The target was a DUF4326 domain-containing protein.

Target sequence: MTAPQRIQRRRTKGWRMPEGAVYVGRPTRWGNPWRVDVLPPTRGSVHSWNRVHHVSEDRSIGSFVVPETARRVATSQFYSDLVNDRMSFTLEDVRRDLAGRDLCCWCPPTPLTRGGSVDWLDLRCHAEVLLELANGGDR

Starting binder: QIPDDINENTEEATFSFLDKVGNRVDVKLKREGDKALIIVWKGSEVFILNIAAGMIKLVMEDLKALQ

Co-folded model of the target and the binder:
């Protein structure tokens, strides 16, 4: 038995999701409602902005210069919403339905360090949040 | 100059810096408990960030990308 893993979904010919793995991206119930939108540069700027926006509640956390920052913010907010019972599903649902299962998303996996503690601010995809919380991790 | 000492324990900060093309960017931060409001003025634009206090350093590093 191997530890459950984070899997990247691919578009390559012949790729299949491994048996027993769960796709956790939108539009599944497990999807992150915080979307990152790239905004075009404004007059006098050479930078695009990356807006973190809630898909159903029409509200924004803010806009960020670095795309990776926006992804980390969206992921951190997903964690906060889940552990504070603001999602349509609960931490109990996550543990019941996702424990022991490989989790799949389009995002590249966050490079995780070996060791016992998770750097929650470094996570760049909600799939890593679900993986950790389903398998005994907490904040 | 973006101060190097702003973090999750900073209660308030106000500062300005120049972006890559020489335009002024003004920033105001106010922390209330474990949450922070950060306002960024850039030209005619205003960006308002409502974040966890633990993300303050992340935002400060993000703003350095404008320099």
């Amino acid at each position: 038995m191997t530890a459950p893993q984070r899997i990247q979904r691919r578009r390559t010919k012949g790729w299949r999701m491994p048996e027993g793995a769960v796709y956790v991206g939108r539009p599944t119930r497990w999807g992150n409602p915080w979307r990152v939108d790239v905004l075009p540069p404004t007059r006098g700027s050479v930078h695009s902005w990356n807006r973190v926006h809630h898909v159903s509640e029409d509200r924004s956390i803010g806009s960020f210069v670095v795309p990776e920052t926006a992804r980390r913010v969206a992921t951190s907010q997903f964690y906060s919403d889940l552990v504070n019972d603001r999602m349509s599903f609960t931490l109990e649902d996550v543990r019941r339905d996702l424990a022991g299962r490989d989790l799949c998303c389009w995002c590249p996996p966050t490079p995780l360090t070996r060791g016992g503690s998770v750097d929650w601010l470094d996570l760049r995809c909600h799939a890593e949040v679900l993986l950790e919380l389903a398998n005994g991790g907490d904040r | 100059q973006i101060p190097d000492d702003i973090n999750e324990n900073t209660e308030e900060a106000t500062f300005s810096f120049l972006d890559k093309v020489g335009n002024r960017v003004d920033v105001k931060l106010k922390r209330e408990g474990d949450k922070a409001l950060i306002i960024v003025w850039k030209g005619s634009e205003v960006f308002i960030l409502n974040i966890a206090a633990g993300m303050i350093k992340l935002v400060m590093e993000d703003l350095k990308a404008l320099q």

Every structure and outcome here came from comparing computed predictions, and none was measured.

## Step 1: Leu49 and Asp62

We began with binder leucine 49 to tyrosine and aspartate 62 to leucine. Both residues packed against target Phe64, Leu49 from strand 4 and Asp62 from the helix. Asp62 also touched target Val65 and Thr69 and hydrogen-bonded to the backbone of Val65 and Val66.

With these substitutions, the predicted complex was weaker, and no reliable pose emerged. Leucine's side chain cannot make those hydrogen bonds, which may have contributed.

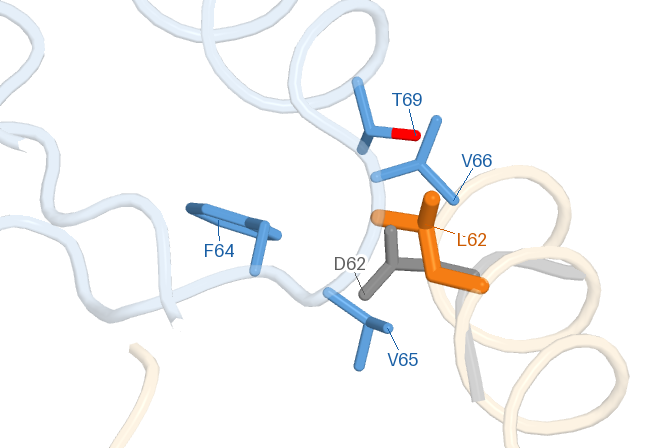
Aspartate 62 (gray) to leucine (orange), overlaid on the baseline pose, with target Phe64, Val65, Val66 and Thr69 (blue). These views use one predicted model apiece and draw its polar contacts as dashes; the text goes by what most predictions agree on, which may be fewer bonds.

## Step 2: Glu45 and Val59

Next came binder glutamate 45 to serine and valine 59 to histidine. Glu45, on strand 4, hydrogen-bonded to target Thr42, while the helical Val59 grazed Phe64.

This variant was predicted to bind worse, and its placement was uncertain. Serine may have been too short, or histidine too bulky.

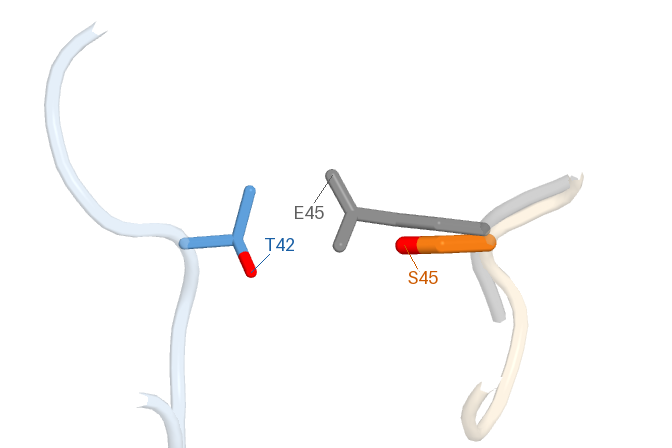
Glutamate 45 to serine, overlaid on the baseline pose beside target Thr42.

## Step 3: Leu58

Leucine 58 to glutamine changed a binder helix residue that rested against target Arg72.

According to the prediction, the binder became far worse at holding the target, with no settled pose. Leucine probably suited the hydrocarbon stretch of the arginine better than a polar amide did.

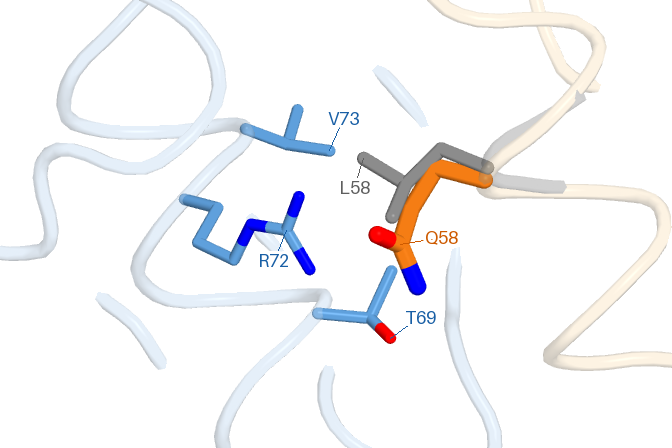
Leucine 58 to glutamine, on the baseline pose near target Thr69, Arg72 and Val73.

## Step 4: Lys20 and Ala65

Binder lysine 20 to tyrosine came with alanine 65 to lysine. Lys20, in a loop, had no lasting contact, and the helical Ala65 brushed target Val65 and Val66.

The computed effect on binding was unfavorable. There was no dependable pose, and such faint original contacts did not explain the loss.

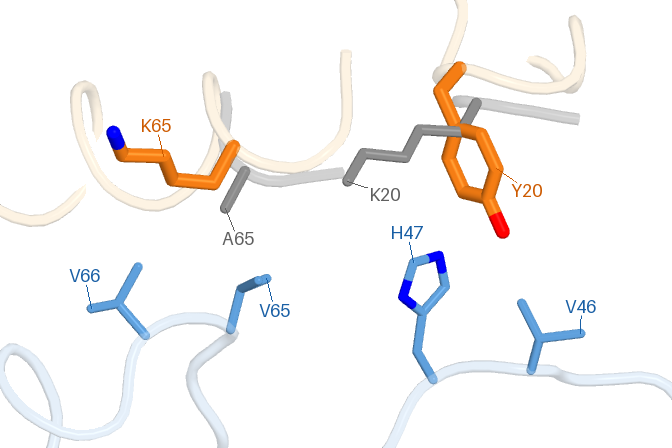
Alanine 65 to lysine and lysine 20 to tyrosine, with target Val46, His47, Val65 and Val66.

## Step 5: Phe47 and Asp62

Here we had binder phenylalanine 47 to valine and aspartate 62 to tyrosine. Phe47, on strand 4, lay against target Trp49, while Asp62 held the target's loop backbone.

The variant was expected to associate less readily than the baseline and could not be placed reliably. Losing either the aromatic packing or the carboxylate could account for that.

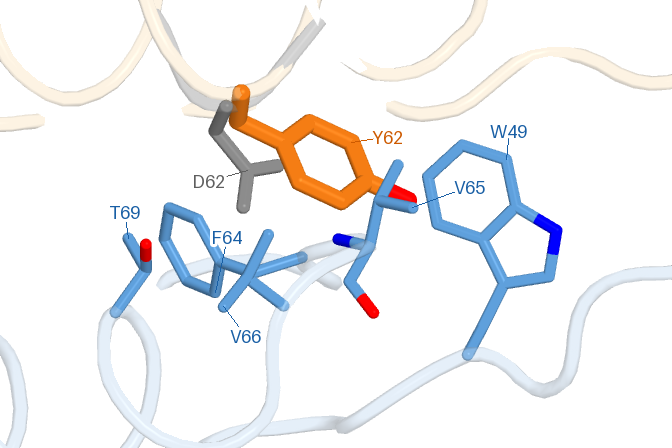
Aspartate 62 to tyrosine, on the baseline pose near target Trp49, Phe64, Val65 and Val66.

## Step 6: Lys20 and Leu58

Binder lysine 20 to histidine accompanied leucine 58 to glutamine. Lys20 had no steady partner, and Leu58 leaned on target Arg72.

When both were introduced, the modelled complex was much weaker and its arrangement unclear. The glutamine alone had been enough for a large loss.

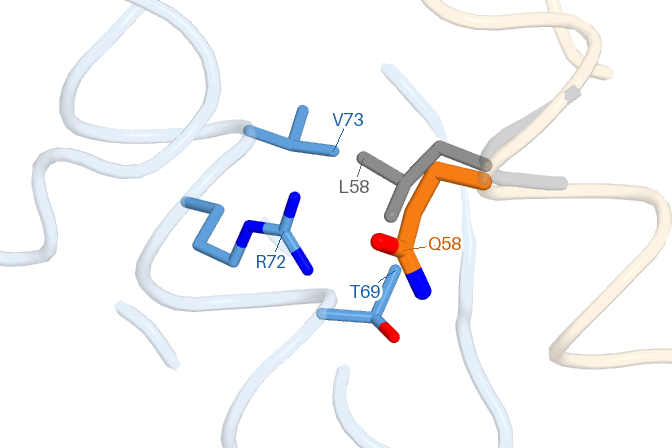
Leucine 58 to glutamine, on the baseline pose beside target Thr69, Arg72 and Val73.

## Step 7: Leu49 and Leu58

Binder leucine 49 to tyrosine and leucine 58 to lysine replaced the partners of target Phe64 and Arg72, respectively.

This variant was predicted to bind worse, with no trustworthy pose. Lysine may have repelled the arginine, though the larger tyrosine could also have fitted poorly.

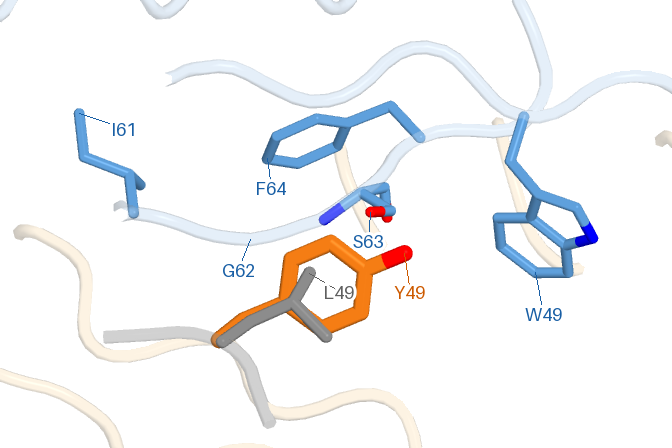
Leucine 49 to tyrosine, on the baseline pose near target Trp49, Ile61 and Phe64.

## Step 8: Glu45 and Leu58

Binder glutamate 45 to asparagine and leucine 58 to histidine altered the residues touching target Thr42 and Arg72.

By the prediction, the binder held the target less well, and its position was unresolved. Shorter reach at 45 or added polarity at 58 could have been responsible.

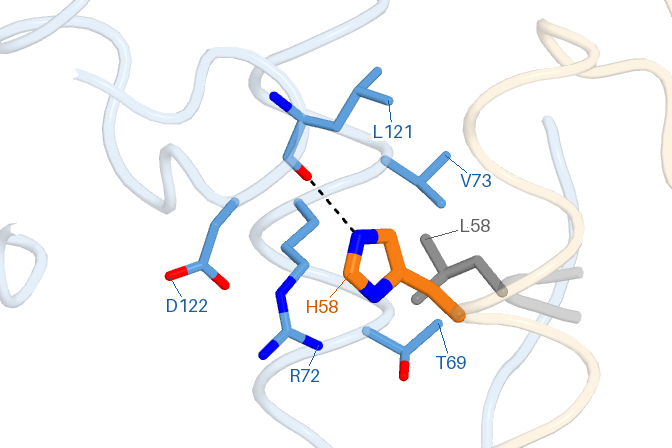
Leucine 58 to histidine, with target Thr69, Arg72, Val73 and Leu121.

## Step 9: Lys35 and Gly54

We then had binder lysine 35 to arginine and glycine 54 to proline. Lys35, on strand 3, lacked a steady contact, and the helical Gly54 skimmed target Leu121.

The computed effect was favorable, and this variant became the baseline. Pro54 packed against Leu121, and Arg35 just reached target Gln77. Proline offers nonpolar surface and rigidity, but either substitution could have supplied the gain.

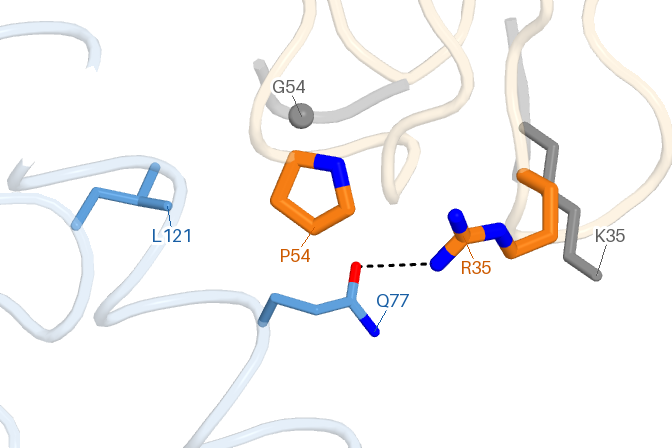
Glycine 54 to proline and lysine 35 to arginine, with target Gln77 and Leu121.

## Step 10: Ala36 and Ala52

Binder alanine 36 to serine and alanine 52 to leucine fell on strands 3 and 4. Neither alanine consistently touched the target.

The variant was expected to associate more readily than the baseline, so both were kept. Leu52 lightly touched target Gln77 and Ser80, while Ser36 had no steady partner. Binder Glu45 gained packing against target Thr42, and Pro54 lost its packing against Leu121. Leucine's reach may have helped, though it was not tested alone.

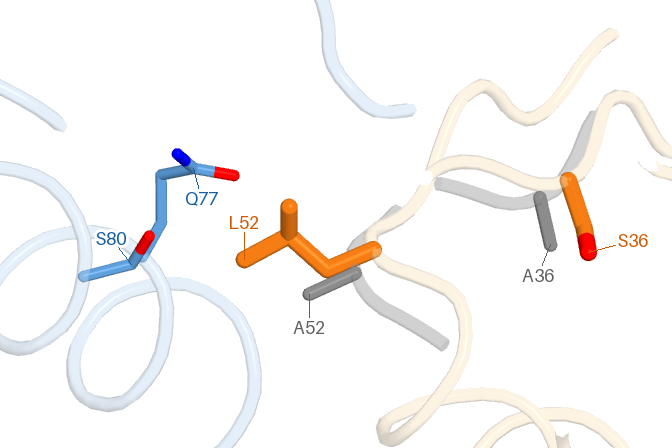
Alanine 52 to leucine and alanine 36 to serine, with target Gln77 and Ser80.

## Step 11: Glu45 and Val59

Binder glutamate 45 to methionine was paired with valine 59 to serine. Glu45 hydrogen-bonded to target Thr42, and Val59 sat at the edge of Phe64.

With these in place, the predicted complex was far weaker and had no clear pose. The cause may have been the missing hydrogen bond or poorer packing around the helix.

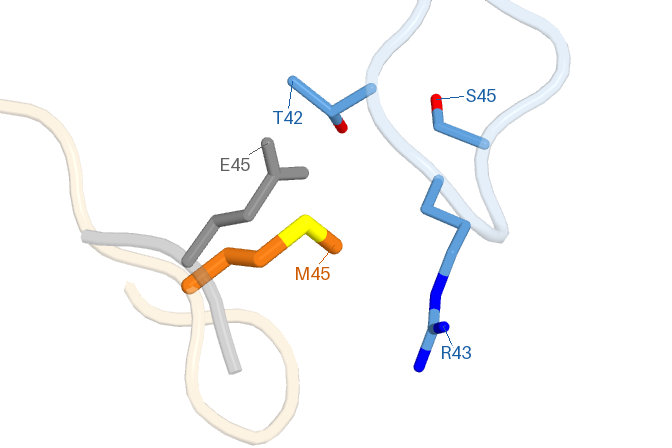
Glutamate 45 to methionine, on the baseline pose near target Thr42, Arg43 and Ser45.

## Step 12: Asp62

Binder aspartate 62 to phenylalanine, alone, replaced the side chain bonded to the backbone of target Val65 and Val66.

This variant was predicted to bind far worse. The pose changed, leaving Phe62 without a stable contact, which suggested that the aspartate had anchored the helix.

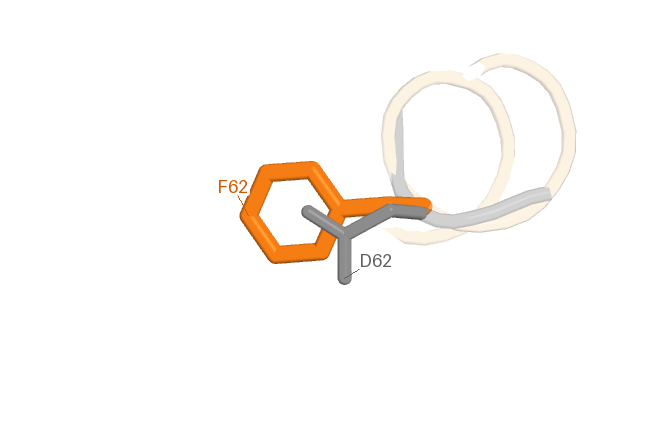
Aspartate 62 to phenylalanine, with the old binder laid onto the new pose and no target residue close enough to draw.

## Step 13: Ile51

Isoleucine 51 to valine trimmed a residue on binder strand 4 that grazed target Ile61 and Phe64.

According to the prediction, the binder held the target better, and valine was carried forward. It packed against Phe64, perhaps because a smaller side chain let the strand settle closer.

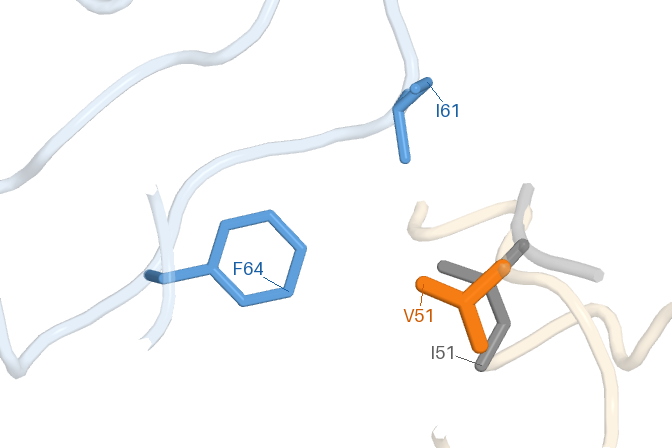
Isoleucine 51 to valine, with target Ile61 and Phe64.

## Step 14: Lys42 and Met55

Next were binder lysine 42 to leucine and methionine 55 to serine. Lys42, on strand 3, brushed target Ser45 and Trp49. The helical Met55 lay against target Arg72, Val73 and Ser76.

The computed effect was favorable, and both joined the baseline. Leu42 packed against Trp49, while Ser55 only skimmed target Ser76 and Leu121. Binder Asp19 gained a hydrogen bond to target His47, and Lys20 met target Val46, but binder Glu45 and Val51 lost their hold on Thr42 and Phe64. Leucine plausibly suited the tryptophan ring, though its share could not be separated from serine's.

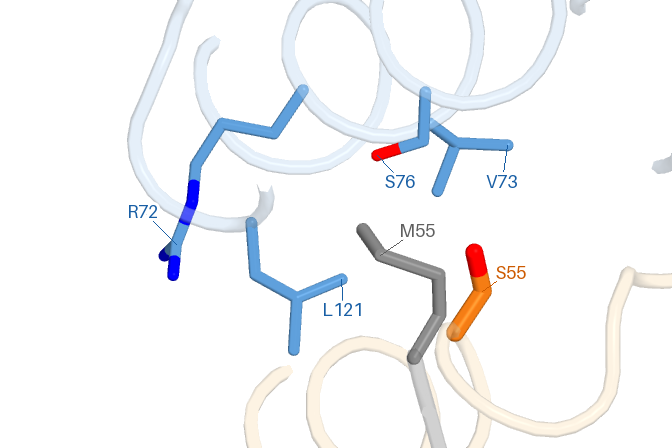
Methionine 55 to serine, with target Arg72, Val73, Ser76 and Leu121.

## Step 15: Ile48

Binder isoleucine 48 to tyrosine changed a strand 4 residue in marginal contact with target Ile61 and Gly62.

The variant was expected to associate about as readily as the baseline and was not kept. Tyrosine made the same faint contacts, suggesting a peripheral position, although binder Glu45 regained target Thr42.

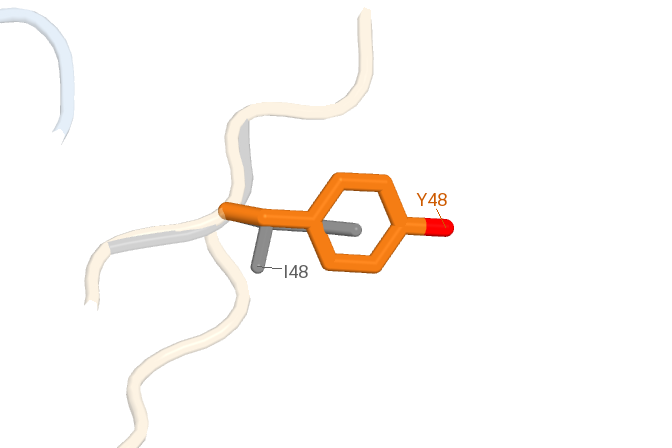
Isoleucine 48 to tyrosine, with no target residue close enough to draw.

## Step 16: Val21 and Asp62

Binder valine 21 to glutamate came with aspartate 62 to threonine. Val21, in a loop, packed against target Val46, and Asp62 still bonded to the Val65 and Val66 backbone.

When both were introduced, the modelled complex was much weaker, with no reliable pose. Threonine probably could not stand in for the carboxylate, and charge beside Val46 may also have hurt.

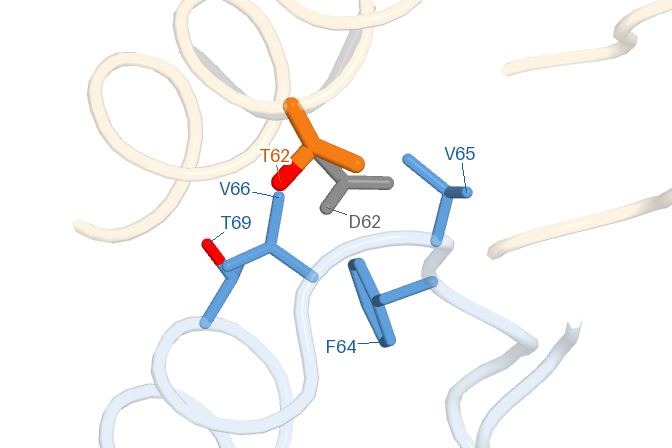
Aspartate 62 to threonine, on the baseline pose near target Phe64, Val65, Val66 and Thr69.

## Step 17: Leu52 and Leu58

Binder leucine 52 to phenylalanine accompanied leucine 58 to isoleucine. Leu52 rested on target Gln77 and Ser80, and Leu58 on Arg72 and Val73.

By the prediction, the binder became far worse at holding the target, so the baseline stayed. Phe52 kept only Ser80, and Ile58 met target Thr69, Arg72 and Leu121. Binder Val51 reached target Ile61 and Ser55 hydrogen-bonded to target Ser76, but binder Arg35 came near target Arg86. Altered shape and charge repulsion may have outweighed the added contacts.

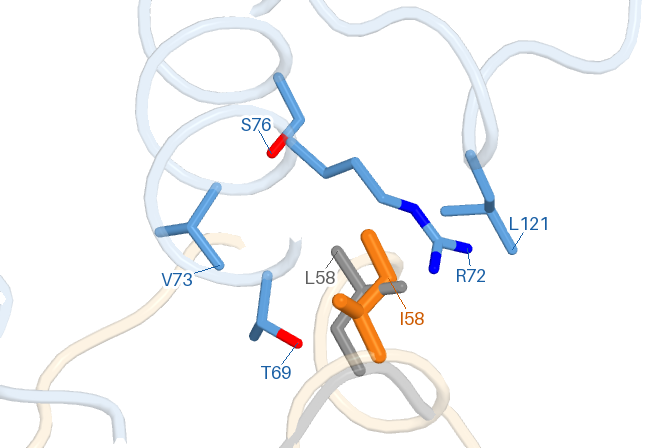
Leucine 58 to isoleucine, with target Thr69, Arg72, Val73, Ser76 and Leu121.

## What the predictions favored

The best design came from step 14 and was predicted to bind far better than the start. It carried Arg35, Ser36, Leu42, Val51, Leu52, Pro54 and Ser55.

Final binder: QIPDDINENTEEATFSFLDKVGNRVDVKLKREGDRSLIIVWLGSEVFILNVLAPSIKLVMEDLKALQ

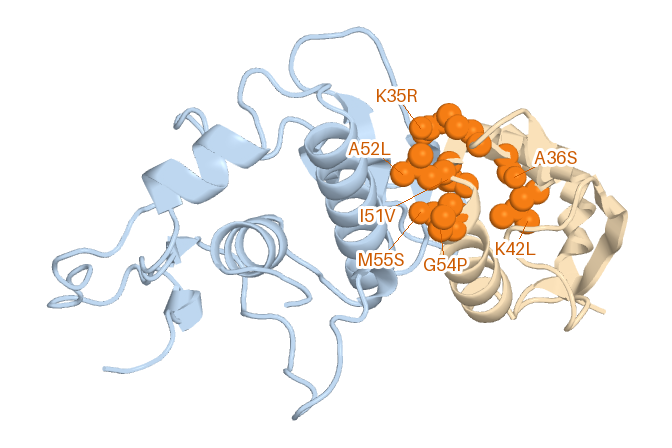
The final complex, with the target pale blue, the binder pale orange and the substituted side chains as orange spheres.

On the binder's helix, the predictions favored aspartate at 62 for the backbone of target Val65 and Val66, and leucine at 58 against Arg72 and Val73. Binder Glu61 added a salt bridge to Arg72, and Leu66 covered target His47, Trp49 and Val65.

On the strands, they favored nonpolar side chains: Leu42 and Phe47 against target Trp49, Leu49 against Phe64, Leu52 against Gln77 and Ser80, and a compact valine at 51. Binder Asn50 paired its backbone with target Ile61, Asp19 and Arg35 hydrogen-bonded to target His47 and Gln77, and the loop's Lys20 and Val21 covered target Val46.

The clearest things to avoid were glutamine at 58 and phenylalanine at 62. Every other replacement at those positions, or at 45, 49 or 59, also lowered predicted binding, though always alongside another substitution.